# A nanobody against a phage tail protein

The target, a phage tail protein from Enterobacteriaceae (possibly one domain of it): MSYFYSPSRNAFYNSELKSDYYDALDAWPDDCIEVSDAVYQEFYLGYREGYKMVAGTDNQPSWEERPPLTHEEQVEQAEMMKQMRINEANNLINEKQWPSKLQLGRLNEMETTRFNAMLDYLELLENINVSDAPDIVWPLSPEV

The starting nanobody (VHH): EVQLVESGGGLVQAGGSLRLSCVASGIRVDRAFLAWYRQPPGNERDWVATITGDITYYADSVKGRFTVSRDNAKNTLYLQMNSLEPEDTATYYCWDAVAIIWGQGTLVTVSS

This is the structural model for those sequences.
Amino acid sequence: MSYFYSPSRNAFYNSELKSDYYDALDAWPDDCIEVSDAVYQEFYLGYREGYKMVAGTDNQPSWEERPPLTHEEQVEQAEMMKQMRINEANNLINEKQWPSKLQLGRLNEMETTRFNAMLDYLELLENINVSDAPDIVWPLSPEV
Amino acid sequence: EVQLVESGGGLVQAGGSLRLSCVASGIRVDRAFLAWYRQPPGNERDWVATITGDITYYADSVKGRFTVSRDNAKNTLYLQMNSLEPEDTATYYCWDAVAIIWGQGTLVTVSS
Repeated sequence: MSYFYSPSRNAFYNSELKSDYYDALDAWPDDCIEVSDAVYQEFYLGYREGYKMVAGTDNQPSWEERPPLTHEEQVEQAEMMKQMRINEANNLINEKQWPSKLQLGRLNEMETTRFNAMLDYLELLENINVSDAPDIVWPLSPEV
Repeated sequence: EVQLVESGGGLVQAGGSLRLSCVASGIRVDRAFLAWYRQPPGNERDWVATITGDITYYADSVKGRFTVSRDNAKNTLYLQMNSLEPEDTATYYCWDAVAIIWGQGTLVTVSS
């Protein structure tokens, strides 16, 4: 199996699915080029903080440094990060059904500790003032 | 490790709307080939919609009612479902066609 990259789409494709999936949608770009596993590992599965992936002059993926954000953009980004972390925590709490288990007396000691830690984490998140961006210290989620 | 986590499912009345989310980790949604599938109770998984780059594709059964989109800052894929019908009842899955990874699914139930 081989990974492919389309410079025009700035996106990856997997040749294993070409006939069964991509071709059925007419979704395999004409400019797809085969890339090495190292390129897939670095650019599809990896990231570089402060950079975005773009098509390089050699038609391979490349890292381009992002322009500095204005303060207004930093605040907007911080608000999005705050909401994303809140949503992820609430989704985990609901997926684990901790509120229902507590109500029915089914929440064990380990789950109680984890639930309390997540509630403390949510409180820390809600108290973040995003106007302090970029000088925000994000609490670590207790669920790694 | 690539993970896809769906959320936003629930019970909704016919004619209603829901937005499903698929949060990705280990990949970036802006460079991925991502799709929504659904599995009605007792049936096979059916393709719903696909997004790659700025291009979207839809199954005929959902065209005009469902919209796939993404938010690159949140690394999240969305499925906005409007004008829901009981036939839309299914577990909805997010899928990465490059890494060949499925999410765990989120249940949507549309009552008449």

The target site was rich in aromatic residues. Tyr3, Phe12 and Tyr13 lay on strands, while one helical patch carried Tyr21, Tyr22 and Leu25, and another carried Tyr40, Phe43 and Tyr44. The binder's CDR1 and CDR3 loops reached both patches, and CDR2 met the first.

All structures and binding outcomes here came from computation, not measurement. Residues are numbered sequentially along each chain, without an antibody scheme. Each trial was built on, and compared with, the best design so far.

## The aromatic core

Trial 1, Thr52Asp + Ile55Thr + Val98Ile, gave a poorer predicted binder. In CDR2, Asp52 kept the hydrogen bond to target Tyr13 and added a salt bridge to Arg9, but Thr55 lost isoleucine's packing against that arginine. In CDR3, Ile98 added target Tyr40 to valine's partners, Tyr3, Phe12 and Tyr44. Binder Arg31 and Tyr57 lost packing against target Tyr44 and Ala27, respectively, so the losses may have outweighed the gains.

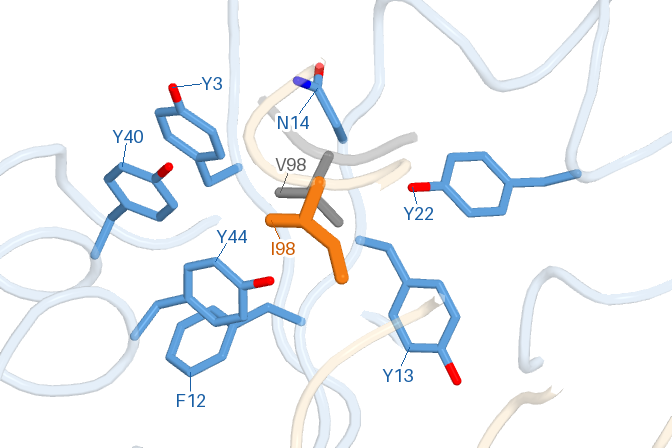
Val98Ile, with the old side chain gray, the new one orange, and target residues including Tyr3, Phe12, Tyr40 and Tyr44 blue. Only one of the repeated predictions is pictured each time, with dashes for its possible hydrogen bonds; the discussion ignores those that don't recur across predictions.

Trial 2, Gly26Arg + Ala99Glu + Ile100Phe, was predicted to diminish binding greatly. Gly26 in CDR1 and Ala99 in CDR3 had grazed target Tyr44, while binder Ile100 had rested on target Leu17. The variant could not be placed reliably. Large charged groups may have suited the aromatic surface badly.

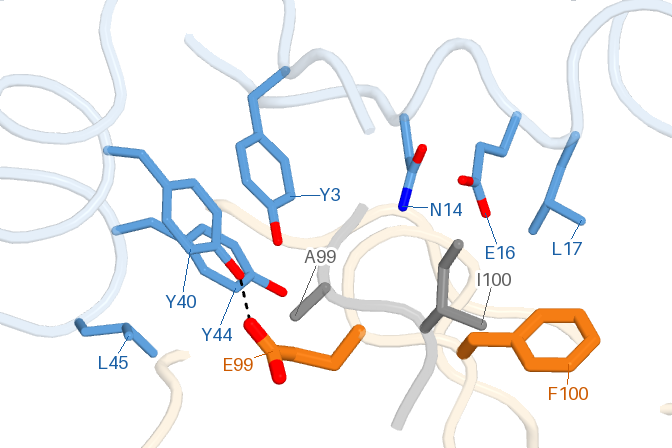
Ile100Phe and Ala99Glu, with target Leu17, Tyr40 and Tyr44.

In trial 3, Arg31Gln + Phe33Leu + Trp95Thr, predicted binding was weaker. Arg31 in CDR1 had hydrogen-bonded to the target backbone at Phe12, Phe43 and Gly46. Its neighbor Phe33 had lain among target Tyr13, Tyr21 and Tyr22, and Trp95 in CDR3 had covered target Leu17 and Tyr21. No dependable pose emerged, perhaps because so much packing surface was removed at once.

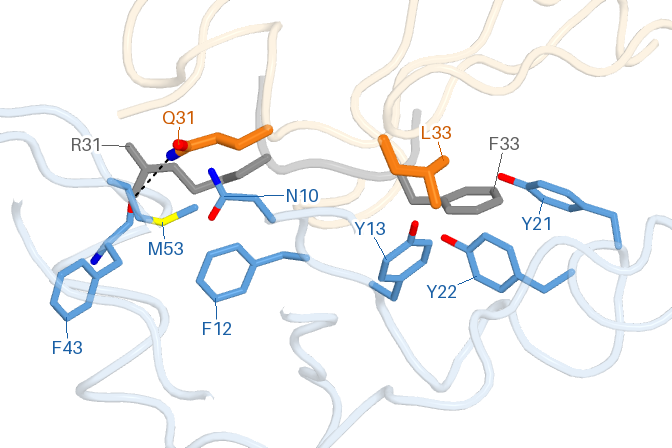
Arg31Gln and Phe33Leu, with target Phe12, Tyr13, Tyr21 and Phe43.

Trial 4, Phe33Met + Ile55Thr, was computed to be favorable and became the best design so far. Binder Met33 retained target Tyr21 and Tyr22 but gave up Tyr13, Leu25 and Ala27. Binder Thr55 only brushed target Arg9, where isoleucine had packed. Flexible methionine may have fitted between the tyrosines more easily than a rigid ring, but the contacts alone did not explain the gain.

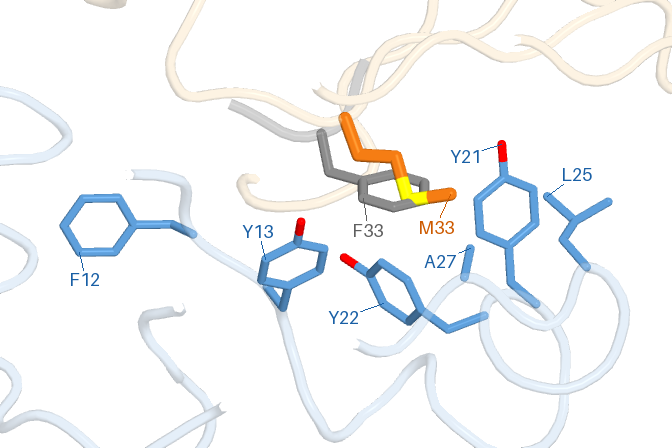
Phe33Met, with target Tyr13, Tyr21, Tyr22 and Leu25.

## The strand at target Phe12 and its surroundings

Trial 5, Arg31Asn + Val98Leu, left the design far less likely to bind, by the model. Binder Arg31 had reached the target backbone at Phe43 and Gly46. Binder Val98 had sat among aromatic rings, with a backbone hydrogen bond to target Asn14. Without a trustworthy pose, the result showed only that this pair was unfavorable in this background.

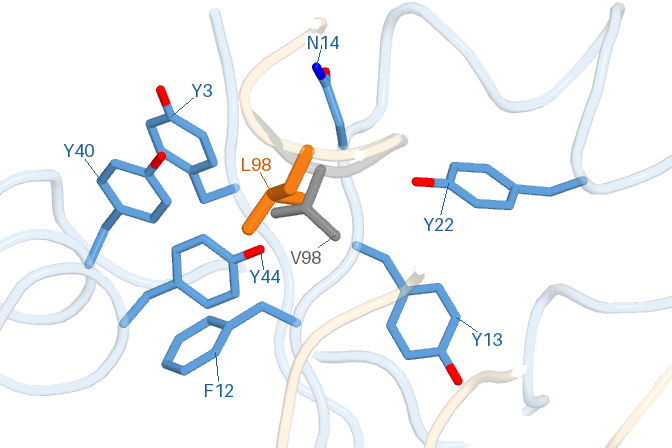
Val98Leu, with target Tyr3, Phe12, Asn14 and Tyr44.

Trial 6, Gly53Glu + Ala97Pro + Val98Leu, was predicted to boost binding, and all three swaps were carried forward. Binder Leu98 kept valine's packing partners and added target Tyr13, Asn14 and Tyr40. Binder Pro97 stayed against target Tyr21 and made a backbone hydrogen bond to Asn14, where alanine had bonded to Tyr22. Glu53 in CDR2 gained only glancing contact with target Ser8 and Arg9.

Binder Met33 and Ala35 also gained contacts with target Tyr21, although binder Thr52 and Ile100 lost their holds on target Tyr13 and Leu17. Leu98 had now appeared in opposite outcomes. Proline restricts the backbone and may have shaped CDR3 to seat the leucine, but no variant isolated that effect.

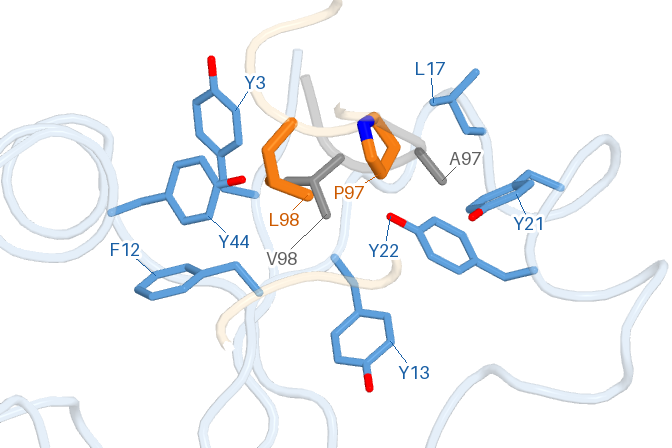
Val98Leu and Ala97Pro, with target Tyr3, Phe12, Tyr21 and Tyr44.

Trial 7, Asp30Ser + Ala35Val + Pro97Gln, produced a much poorer predicted binder. Asp30 in CDR1 had hardly met target Asn10, whereas binder Ala35 and Pro97 both lay against target Tyr21. The model found no convincing placement. Crowding that tyrosine or losing proline's rigidity could have been responsible.

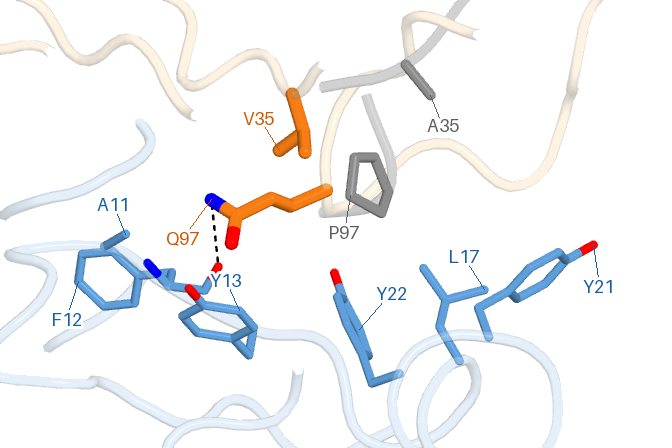
Pro97Gln and Ala35Val, with target Leu17, Tyr21 and Tyr22.

With trial 8, Asp30Gly + Arg31Asn + Thr52Gly, predicted binding was stronger, making this the best design so far. Binder Asn31 preserved the backbone pairing with target Phe12 and the packing against Tyr44 and Met53, but hydrogen-bonded to the backbone of Asn10 instead of Phe43. Binder Arg28 now reached the target backbone at Phe43 and Gly46. Binder positions 30 and 52 made little or no contact before or after.

Elsewhere, packing against target Tyr21 passed from binder Met33 to Thr50, and binder Asp54 lost a salt bridge to target Arg9. The contrast with trial 5 suggested that Asn31 depended on context: Gly30 may have freed CDR1 so that Arg28 could assume the old arginine's role.

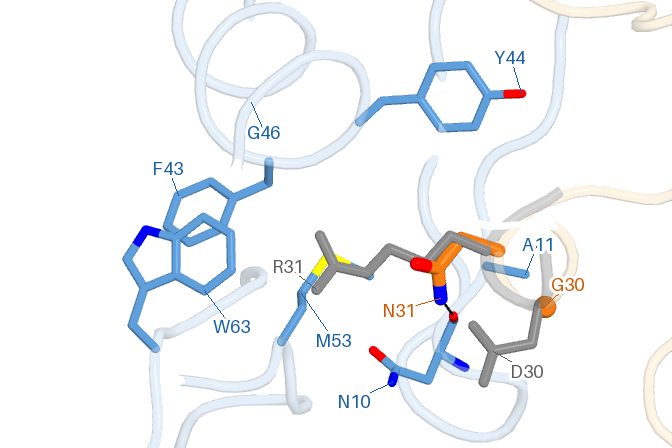
Arg31Asn and Asp30Gly, with target Asn10, Phe43, Tyr44 and Met53.

## The surfaces beneath CDR3

Trial 9, Gly30Trp + Trp95Tyr + Ile100Tyr, was computed to be strongly unfavorable. Binder Tyr95 lost tryptophan's packing against target Leu17 and Tyr21, while binder Trp30 remained peripheral. Binder Tyr100 gained packing against target Met1 and hydrogen bonds to Asn14 and Glu16. Such bonds compete with water and may not have repaid the loss of the broad indole ring.

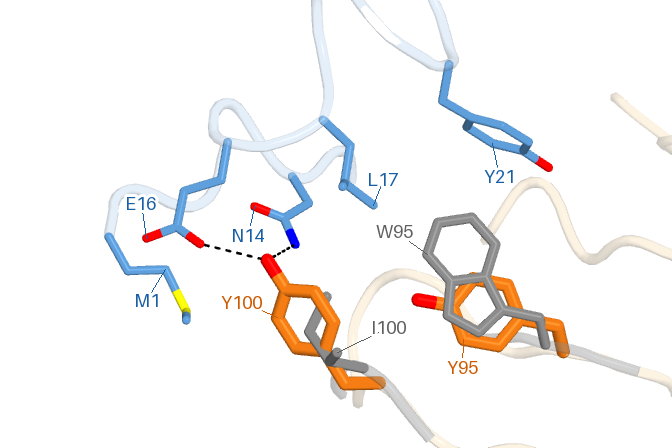
Ile100Tyr and Trp95Tyr, with target Met1, Asn14, Glu16, Leu17 and Tyr21.

Trial 10, Met33Phe + Leu98Tyr, was predicted to diminish binding sharply. Binder Met33 had contacted the target's Tyr22 patch, and binder Leu98 had filled the aromatic pocket around target Phe12. The variant's pose was uncertain. Since the starting design had accommodated Phe33, an oversized Tyr98 seemed the likelier cause.

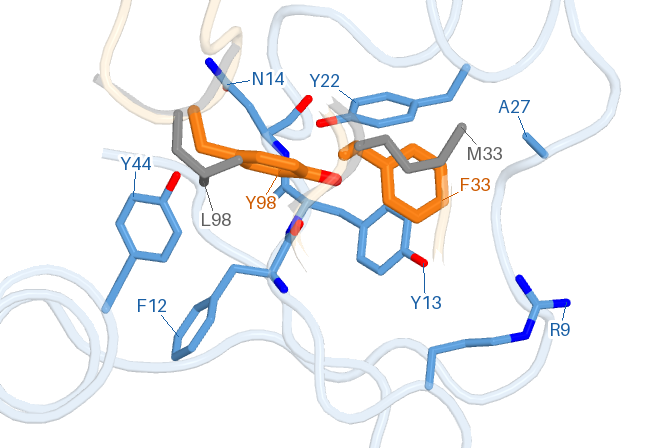
Leu98Tyr and Met33Phe laid onto the earlier design's pose, with target Phe12, Tyr13, Tyr22 and Tyr44.

In trial 11, Leu98Tyr + Ile100Val, predicted binding was far weaker. Again there was no reliable pose. Binder Ile100 had only skimmed target Asn14 and Leu17, so trimming it probably mattered less than putting a bulky, polar-tipped ring in leucine's pocket.

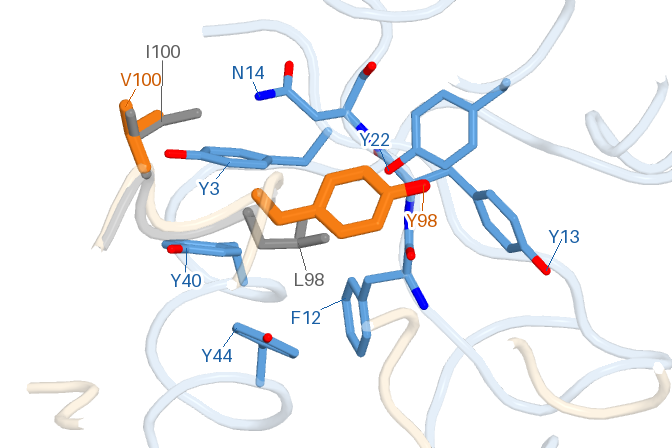
Leu98Tyr and Ile100Val laid onto the earlier design's pose, with target Tyr3, Phe12, Tyr40 and Tyr44.

Trial 12, Ile27Leu + Leu98Arg, yielded a far poorer predicted binder. Ile27 in CDR1 had leaned on target Tyr44, and leucine kept its hydrophobic character. Arginine at binder position 98, however, put a charge where a nonpolar side chain had been surrounded by rings. Burying that charge was a plausible cost, though no credible pose was available to check.

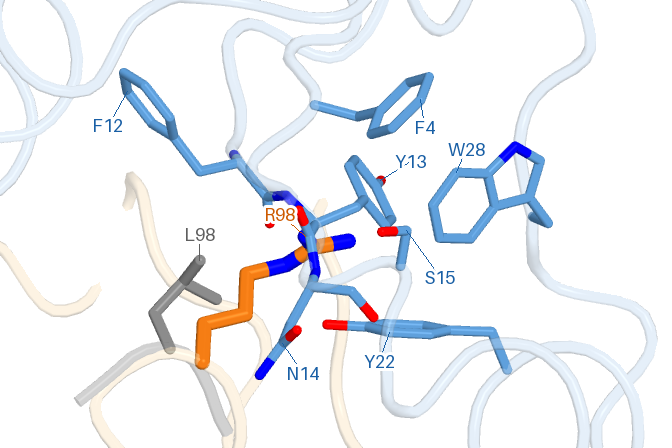
Leu98Arg laid onto the earlier design's pose, with target Phe12, Tyr13, Asn14 and Tyr22.

## The target's Tyr21 helix and the rim

After trial 13, Gly26Asn + Trp95Ala, the design was much less likely to bind, by the model. Binder Gly26 had been marginal, whereas alanine at 95 removed the ring covering target Leu17 and Tyr21. The complex could not be modelled with confidence. Together with trial 9, this pointed to a role for Trp95, although neither trial changed it alone.

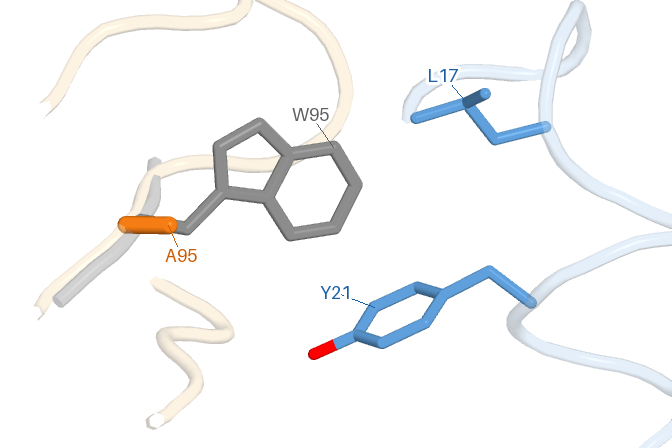
Trp95Ala laid onto the earlier design's pose, with target Leu17 and Tyr21.

Trial 14, Leu34Glu + Tyr57Trp + Pro97Tyr, was computed to be highly unfavorable. In CDR2, Trp57 kept the packing against target Leu25 and Ala27 and added a hydrogen bond to the Leu25 backbone. Binder Tyr97 spread over target Leu17, Tyr21 and Tyr22 but lost the bond to Asn14. In CDR1, Glu34 lost leucine's faint contacts.

Binder Arg28 left the target backbone and approached the like-charged target Arg66, while binder Asn31 lost its bond to target Asn10. The local gains apparently came at the expense of CDR1's fit.

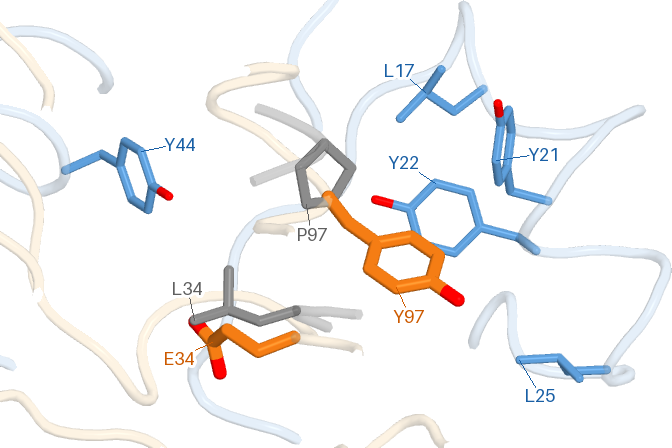
Pro97Tyr and Leu34Glu, with target Leu17, Tyr21, Tyr22 and Tyr44.

Trial 15, Glu53Gly + Tyr57Ser + Ile100Lys, made predicted binding much weaker. In CDR2, Gly53 lost glutamate's packing against target Arg9, and Ser57 no longer reached target Leu25 or Ala27. Binder Lys100 and Val5 found target Met1 and Glu88, respectively, but CDR1 lost contacts with target Tyr21 and Tyr44. Shrinking the CDR2 side chains may have removed support for the central interface.

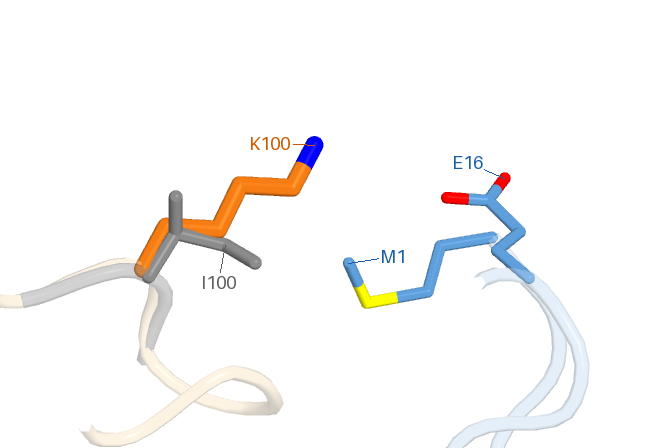
Ile100Lys, with the old binder laid onto the new pose beside target Met1 and Glu16.

## What the target wants from a binder

The overall best came from trial 8 and was a far better predicted binder than the start, with a confidently modelled interface. It carried Asp30Gly + Arg31Asn + Phe33Met + Thr52Gly + Gly53Glu + Ile55Thr + Ala97Pro + Val98Leu.

Its sequence: EVQLVESGGGLVQAGGSLRLSCVASGIRVGNAMLAWYRQPPGNERDWVATIGEDTTYYADSVKGRFTVSRDNAKNTLYLQMNSLEPEDTATYYCWDPLAIIWGQGTLVTVSS

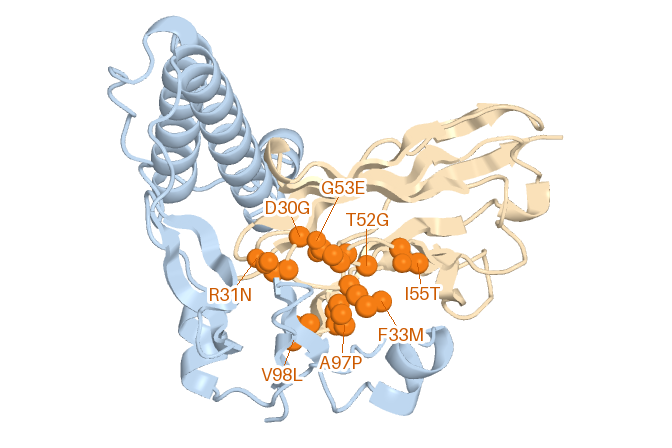
The whole final complex, with the target pale blue, the binder pale orange, and side chains that differ from the start as orange spheres.

Because swaps always came in groups, preferences at single positions remained inferences. In CDR3, the predictions favored an aliphatic residue at 98 in the target's aromatic pocket, best as leucine beside Pro97. They also favored the broad ring of binder Trp95 over target Leu17 and Tyr21.

In CDR1, they favored flexible Met33 among the target's tyrosines, small Ala35, and hydrogen bonds from Arg28 and Asn31 to the target backbone. Binder Ile27, Ala32 and Asp96 held target Tyr44, while binder Trp47, Thr50 and an aromatic residue at 57 covered target Leu25.

The predictions disfavored combinations that put tyrosine or arginine at binder position 98, shrank Trp95 or Tyr57, or replaced Pro97 with a larger residue. Asn31 and Leu98 were favored only alongside other changes, and new contacts at the rim did not compensate for losing the hold on the aromatic core.